Target, a DUF3805 domain-containing protein from Gammaproteobacteria: MTTANHPLWTAHCPQDWVMETDEDSVLLYDPDNGVGTLEISCFCKEDGSTTAEELLDLAADTIASGARRMDVNLGGMDGLLFFYTEEGMAWKEWYLAAGSCIFFITYDCPEELEGAEDDELVEIIGSLKIK

Starting nanobody, numbered sequentially like the target: QVQLQESGGGLVQAGESLRLSCAASGGREGRYVFGWFRQAPGKEREFVASIFGLFGKTYAMDFVKGRFTISRDNSKNTLYLQMNSLKPEDTAVYYCAALRHYSNRDTAEGYDYWGQGTQVTVSS

Predicted complex (target, then binder):
Amino acid sequence: MTTANHPLWTAHCPQDWVMETDEDSVLLYDPDNGVGTLEISCFCKEDGSTTAEELLDLAADTIASGARRMDVNLGGMDGLLFFYTEEGMAWKEWYLAAGSCIFFITYDCPEELEGAEDDELVEIIGSLKIK
Amino acid sequence: QVQLQESGGGLVQAGESLRLSCAASGGREGRYVFGWFRQAPGKEREFVASIFGLFGKTYAMDFVKGRFTISRDNSKNTLYLQMNSLKPEDTAVYYCAALRHYSNRDTAEGYDYWGQGTQVTVSS
């Protein structure tokens, strides 16, 4: 495991995974042996904690699409996880409350390979820390 | 998959304003980054501006900064490009595009879905 580092947050990720950083997001994947792509975005407000209602509002389109959904707690963050298939790809979306911040996280892989990286995903997301 | 349709193009005089619209449909539209690109005759498509769908954060290229504003009406799934102080060099076909991943939002190769385009012509 190595450290994925962003100005707003850190996480641990497998050593063979690469990290592509943008201003608001980080893309993580294993270029040689991986099957999918993880993207972590973090958005923070100036005051007030993120509420469950805010997460539901952000996820409204995915809820309306009928995606399978779970309540989750990862890394001490409460939130929502959605699953769906689109155009041959299996998708996961996480909406996680982190104090005044929200993590919006997506993962996609070919649908026939769904689950192949689940242990890595739980480890990475569970290690997220706001700086 | 998202479908995109641009409208609002036309002929205007230099210094005038024009607002382009892009209607998005097909489900989960809020999760996309939306962008405007333009293509002048004989040139490659060039990035103009983008907006994160869920969070509303915007980016625009320096050559349009202060003149063009991207925005989105989430309730109507409509993307806008407000173009002020238009110049003849802004003449191009303008394209609306959508990107599933938030990285690579300033390159055309990164965008998954494209509209048909709308012509903007600015006369001197």

All structures and binding outcomes here are computed predictions, untested by experiment.

## Mutant 1

Combining K57->T in CDR2 with Y102->R in CDR3 decreased predicted affinity. The binder's K57 had formed salt bridges with target E23 and D24, while Y102 lay against target strand residues E39, S41 and F104. The mutant could not be placed reliably, so its new contacts were unknown and the starting nanobody remained the working design.

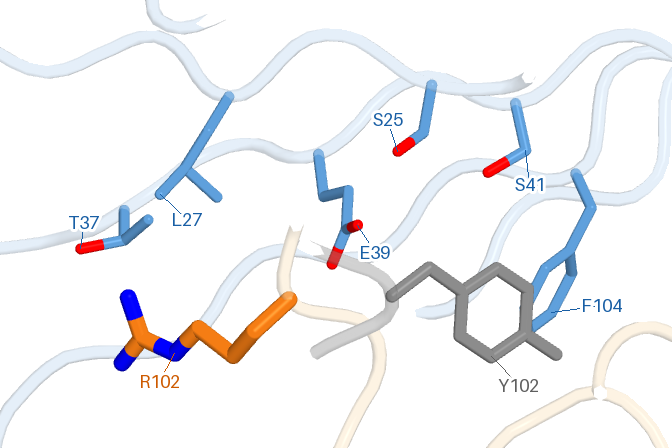
Y102->R overlaid on the earlier pose near target E39, S41 and F104, with the old side chain gray, the new one orange and target residues blue. Dashes in these pictures mark polar contacts in a single prediction; the text goes by what most predictions agree on, which may be fewer bonds.

## Mutant 2

With K57->T and the CDR3 replacement S103->V, the nanobody was predicted to bind much more weakly. S103 had hydrogen-bonded to target E39 through its backbone, which valine could also do in principle. Losing the lysine's salt bridges may have mattered, but no dependable pose emerged to show it.

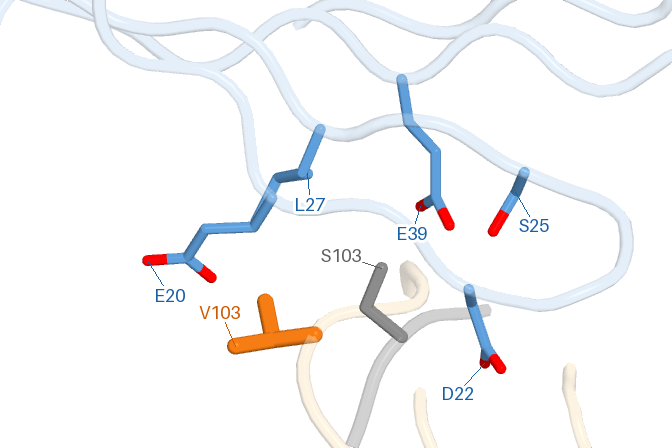
S103->V overlaid on the earlier pose near target D22, L27 and E39.

## Mutant 3

R28->I and Y32->L in CDR1, together with Y102->R, underperformed in silico. R28 had hydrogen-bonded to target S65 and paired with E86, which also accepted a hydrogen bond from binder Y32. Neither isoleucine nor leucine has a side chain able to make such bonds, though the uncertain pose left the cause open.

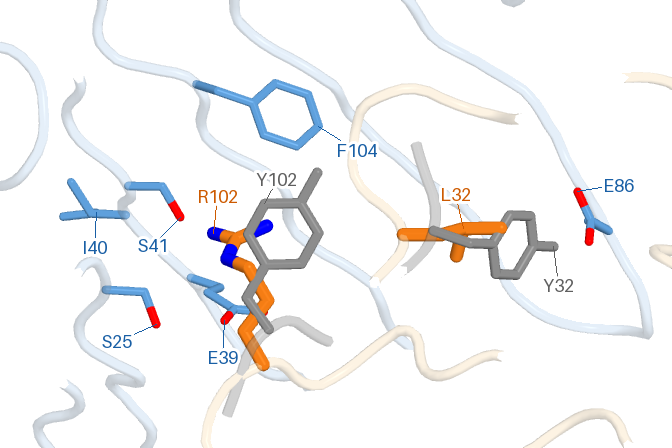
Y102->R and Y32->L overlaid on the earlier pose near target E39, S41 and E86.

## Mutant 4

The predicted effect of E29->L, K57->T, H101->R and Y102->R was strongly negative. In CDR1, E29 had sat near the like-charged target D61. In CDR3, H101 had rested against target T37 and W91 and hydrogen-bonded to E39 and D108. Arginine may have been too long for that space, but the model found no convincing arrangement.

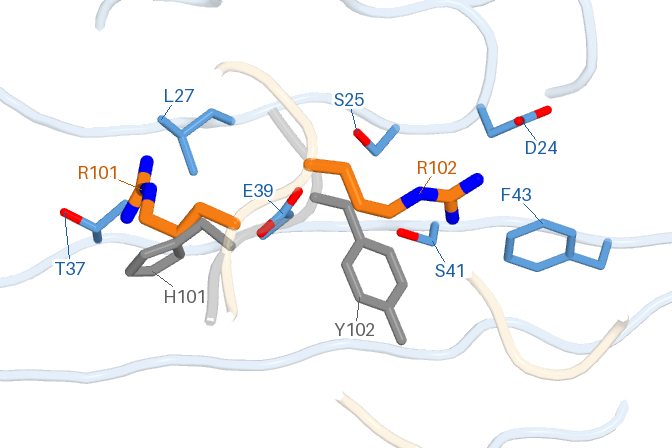
Y102->R and H101->R overlaid on the earlier pose near target T37, E39 and S41.

## Mutant 5

Predicted affinity fell sharply with R31->V and Y102->S. From CDR1, R31 had reached target Y84, W91 and E93, forming a salt bridge with the last. Valine lacks that reach and charge, and serine cannot cover target F104 as a tyrosine ring does. Both losses were plausible causes, although the binding geometry was unresolved.

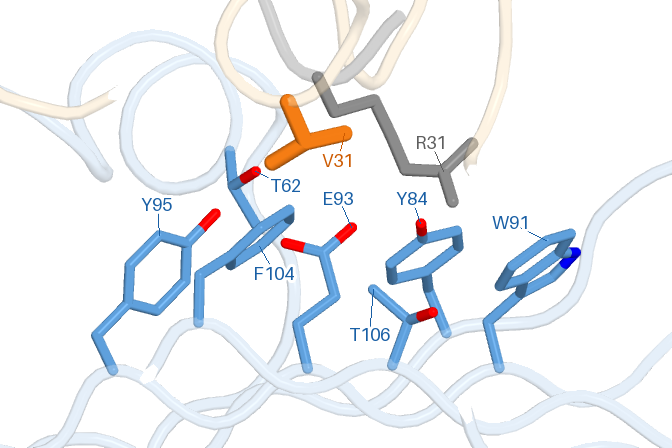
R31->V near target Y84, W91 and E93.

## Mutant 6

The CDR3 replacements Y102->R, S103->V and D106->Y increased predicted affinity. R102 kept the backbone hydrogen bond to target E39 and the contact with F104, adding a salt bridge to E39 and hydrogen bonds to S41 and T106. Arginine seemed suited to this site because its aliphatic stem can pack while its charged tip bonds. V103 also kept its backbone bond to E39 and now nestled against target E20, D22, S25 and L27.

Y106 met target D22 and hydrogen-bonded to E23, where aspartate had made no lasting contact. Removing a negative charge near this acidic loop may also have helped, even as binder K57 lost its salt bridges. Y102->R and S103->V had each appeared in weaker mutants, so their value apparently depended on the accompanying changes. This became the working design.

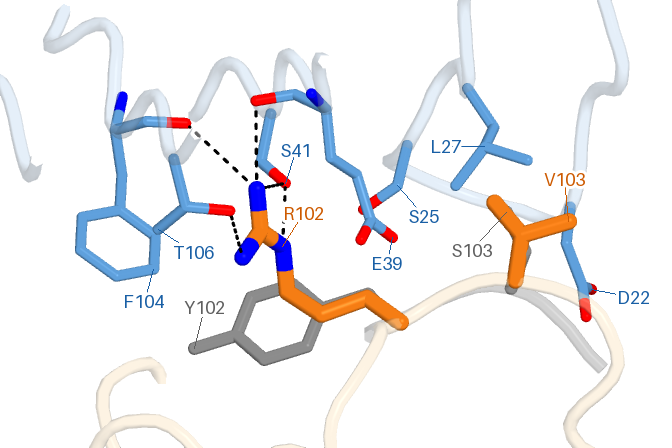
Y102->R and S103->V near target L27, E39, S41 and T106.

## Mutant 7

R31->Y, F52->N, L54->V and H101->A were computed to be highly unfavorable. In CDR2, F52 and L54 had covered a hydrophobic patch formed by target F43, L58 and F104. Smaller side chains would probably cover it less well, while the other replacements removed R31's charge and H101's bond to target D108. No trustworthy pose was available to separate these effects.

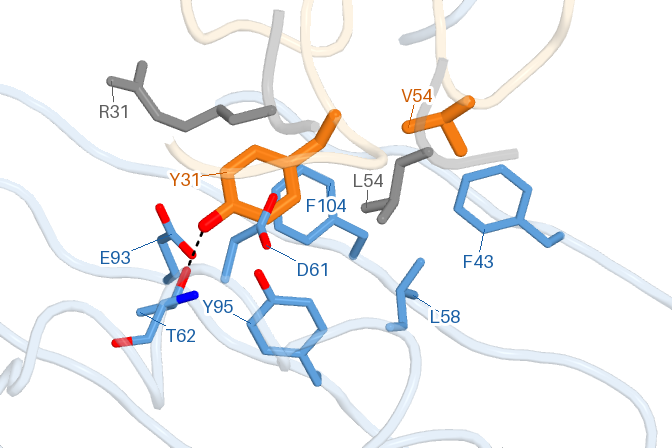
R31->Y and L54->V near target L58, E93 and F104.

## Mutant 8

A mutant carrying R28->I and E29->L was predicted to bind more tightly. I28 gave up the arginine's contacts with target S65, Y84 and E86 and leaned against D61 in a target helix. L29 made no steady contact, but the negative charge beside D61 was gone, which probably relieved repulsion. Binder R31 and R100 also gained hydrogen bonds, to target T62 and Y84 respectively. Neither replacement was tested alone, and both joined the working design.

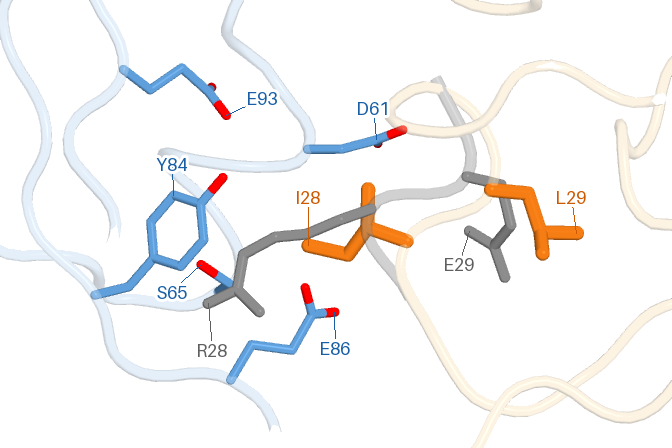
R28->I and E29->L near target D61, S65 and E86.

## Mutant 9

I28->H, R31->Y, L54->R and R100->I caused a large decrease in predicted affinity. R31 and CDR3's R100 had paired with target E93 and E86 respectively, and both had hydrogen-bonded to Y84. The mutant, which could not be positioned with confidence, lacked both charges and put a new one where L54 had met hydrophobic target L58 and F104.

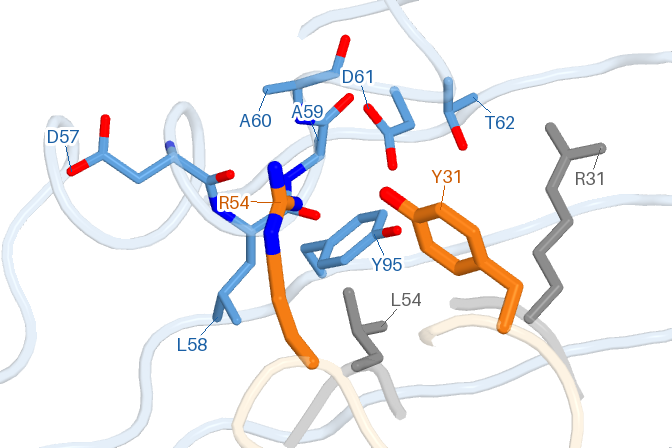
R31->Y and L54->R overlaid on the earlier pose near target L58, D61 and T62.

## Mutant 10

The combination I28->R, Y59->R, R100->Y and V103->R underperformed badly in silico. CDR2's Y59 had touched target E23 and hydrogen-bonded to D24, and V103 had been closely surrounded by target residues including S25, V26 and L27. Arginine may have crowded the valine's site, and tyrosine could not replace R100's salt bridge. The pose was too uncertain to check either idea.

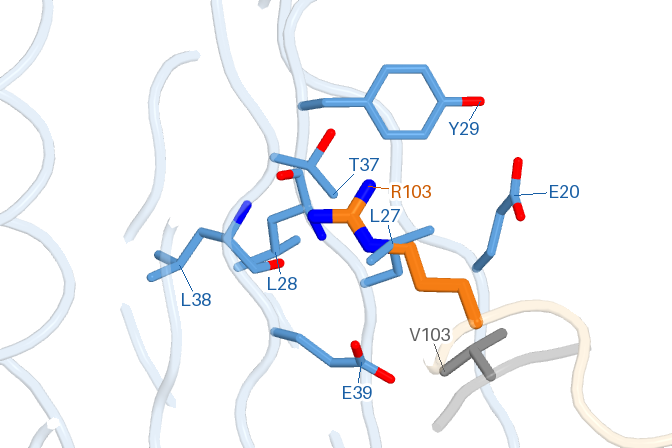
V103->R overlaid on the earlier pose near target E20, L27 and E39.

## Mutant 11

Y32->E, R102->D, V103->I and Y106->Q had a strongly negative predicted effect. Y32 had bonded to target E86, and R102 to target E39. Acidic side chains at these binder positions would be expected to repel their former partners, although no reliable complex was obtained.

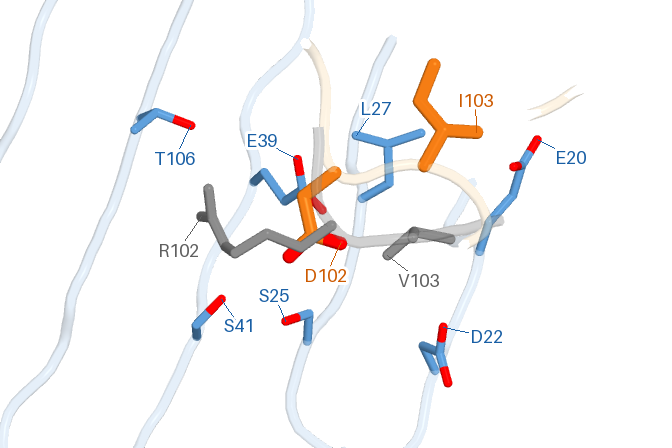
R102->D and V103->I overlaid on the earlier pose near target L27, E39 and S41.

## Mutant 12

After R31->Q, F52->Y, K57->D and Y59->D, predicted binding was much weaker. Q31 hydrogen-bonded to target T62 and Y95 but lost the salt bridge to E93. Y52 only grazed target F104, whereas phenylalanine had lain against both F43 and F104. D57 sat near the like-charged target D24, and D59 lost the tyrosine's contacts. Poorer packing and added repulsion probably both contributed.

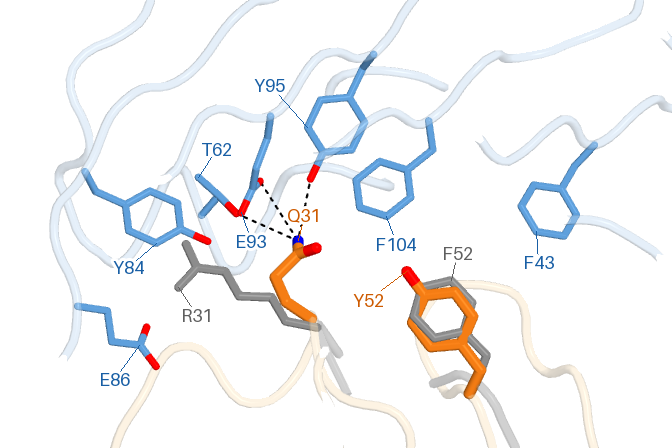
R31->Q and F52->Y near target F43, E93 and F104.

## Mutant 13

Y32->N, K57->T, H101->R and T107->E lowered predicted affinity substantially. K57 and CDR3's T107 had made little or no target contact, whereas Y32 and H101 had hydrogen-bonded to target E86 and D108. Disturbing those bonds seemed the likelier cause, but the model did not settle on a pose.

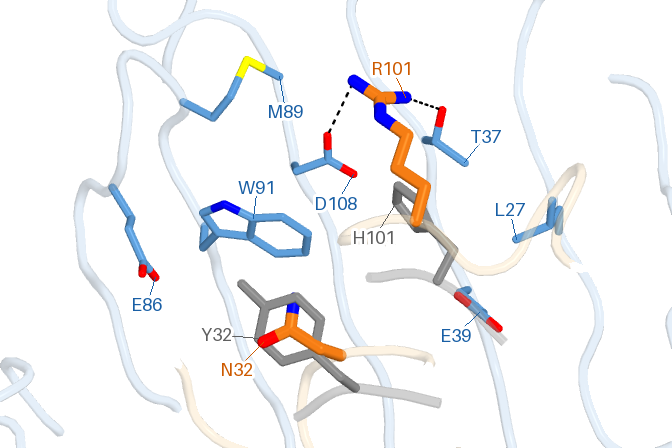
H101->R and Y32->N near target E86, W91 and D108.

## Mutant 14

L54->F, Y59->F and the CDR3 replacement N104->I proved highly unfavorable in the computation. F54 kept the contacts with target L58 and F104 and added Y95, but neighboring binder F55 lost its contact with F104. F59, lacking a hydroxyl, no longer held target E23 or D24. I104 traded a hydrogen bond to target E20 for packing and a backbone bond at D22, and binder Y32 lost its bond to target E86. With gains elsewhere too, the contacts did not fully explain so large a drop.

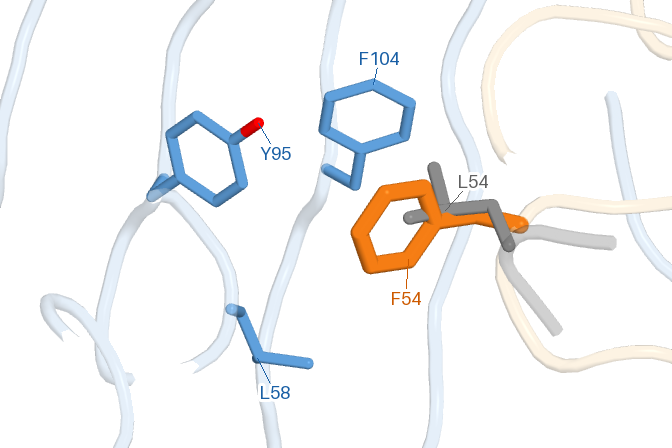
L54->F near target L58, Y95 and F104, with the old binder overlaid on the new pose.

## Mutant 15

The nanobody was predicted to bind far more weakly with L54->Y, Y59->R, R100->F and Y106->H. Position 54 gained a bulky ring with a polar tip at the hydrophobic patch, and position 100 lost the charge that paired with target E86. Either could have hurt, but the mutant's placement was unresolved.

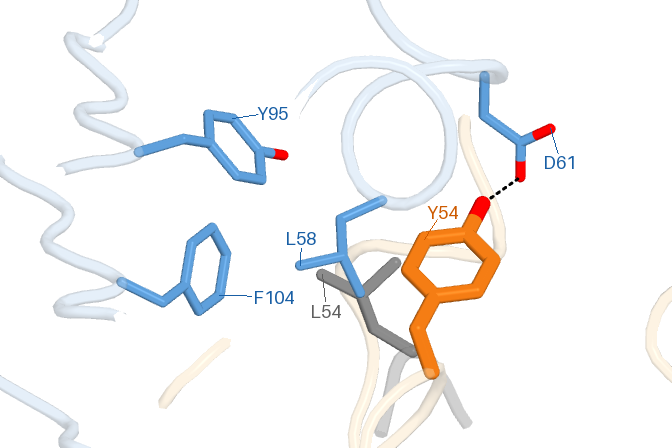
L54->Y near target L58, Y95 and F104.

## Mutant 16

Y32->Q, L54->I, R102->H and Y106->K underperformed by a wide margin in silico. H102 retained only the backbone bond to target E39, losing the arginine's salt bridge and packing. Q32 no longer reached target E86, and binder F52 slipped off target F43 and F104. I54 still covered the hydrophobic patch and K106 paired with target E23, but these contacts apparently could not compensate.

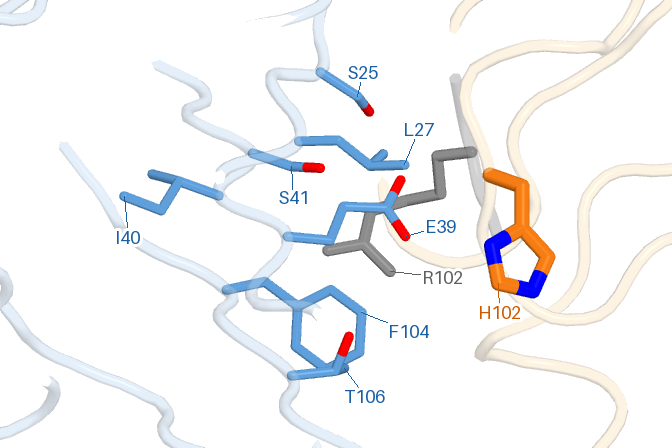
R102->H near target E39, S41 and T106.

## Mutant 17

K57->T with the CDR3 replacements L99->A, T107->E and G110->K increased predicted affinity. K57 had by now only brushed target D24, whereas the shorter T57 hydrogen-bonded to it and rested against target F43, a pairing suited to threonine's hydroxyl and methyl groups. A99 and E107 made no steady target contact, and K110 only skimmed target E20. K57->T had also appeared in several weaker mutants, so it could not take the credit alone. All four replacements were kept.

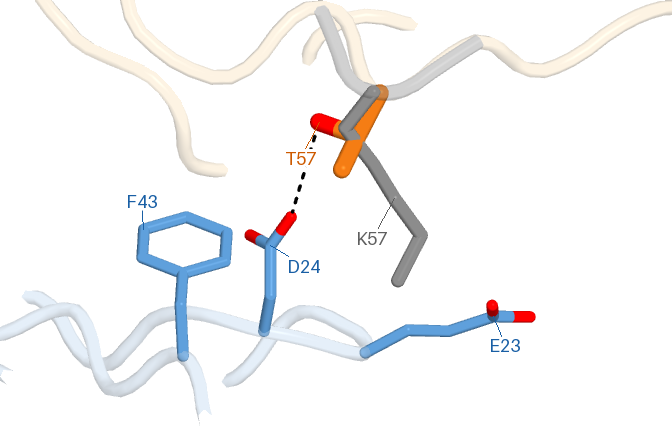
K57->T near target E23, D24 and F43.

## What the predictions favor

Mutant 17 was the best design overall, combining its replacements with those of mutants 6 and 8. It had a confidently modelled interface and was predicted to bind far more tightly than the starting nanobody.

Final sequence: QVQLQESGGGLVQAGESLRLSCAASGGILGRYVFGWFRQAPGKEREFVASIFGLFGTTYAMDFVKGRFTISRDNSKNTLYLQMNSLKPEDTAVYYCAAARHRVNRYEAEKYDYWGQGTQVTVSS

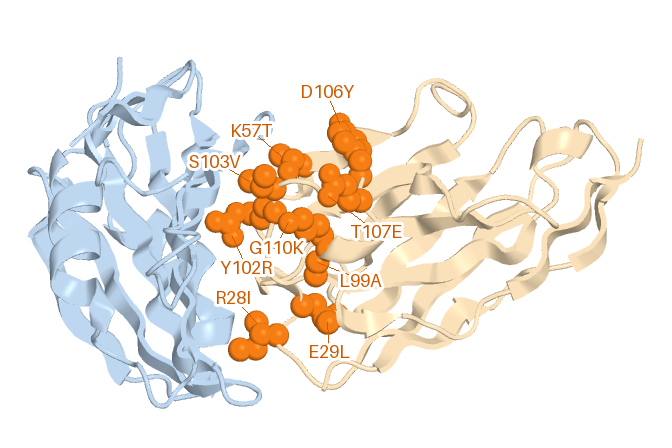
The final complex, with the target pale blue, the binder pale orange and side chains that differ from the start as orange spheres.

The predictions favored positive side chains placed against specific target acids: binder R31 at E93 and E86, R100 at E86, R102 at E39, and R105 at D22 and D24. Binder Y32 and H101 added hydrogen bonds to target E86 and D108. The hydrophobic patch of target F43, L58, Y95 and F104 suited binder F52, L54 and F55. Compact residues fitted nearby, with V103 against target S25 to L27 and T57 between target D24 and F43. Uncharged residues at binder positions 28 and 29 were favored beside target D61.

The predictions argued against acidic side chains facing target D24, E39, D61 or E86, and against adding arginine indiscriminately. Every mutant that replaced binder R31, Y32, F52, L54, Y59, R100 or H101 underperformed in silico. Because replacements always came in groups, these preferences are inferences from combinations and may not hold for each position alone.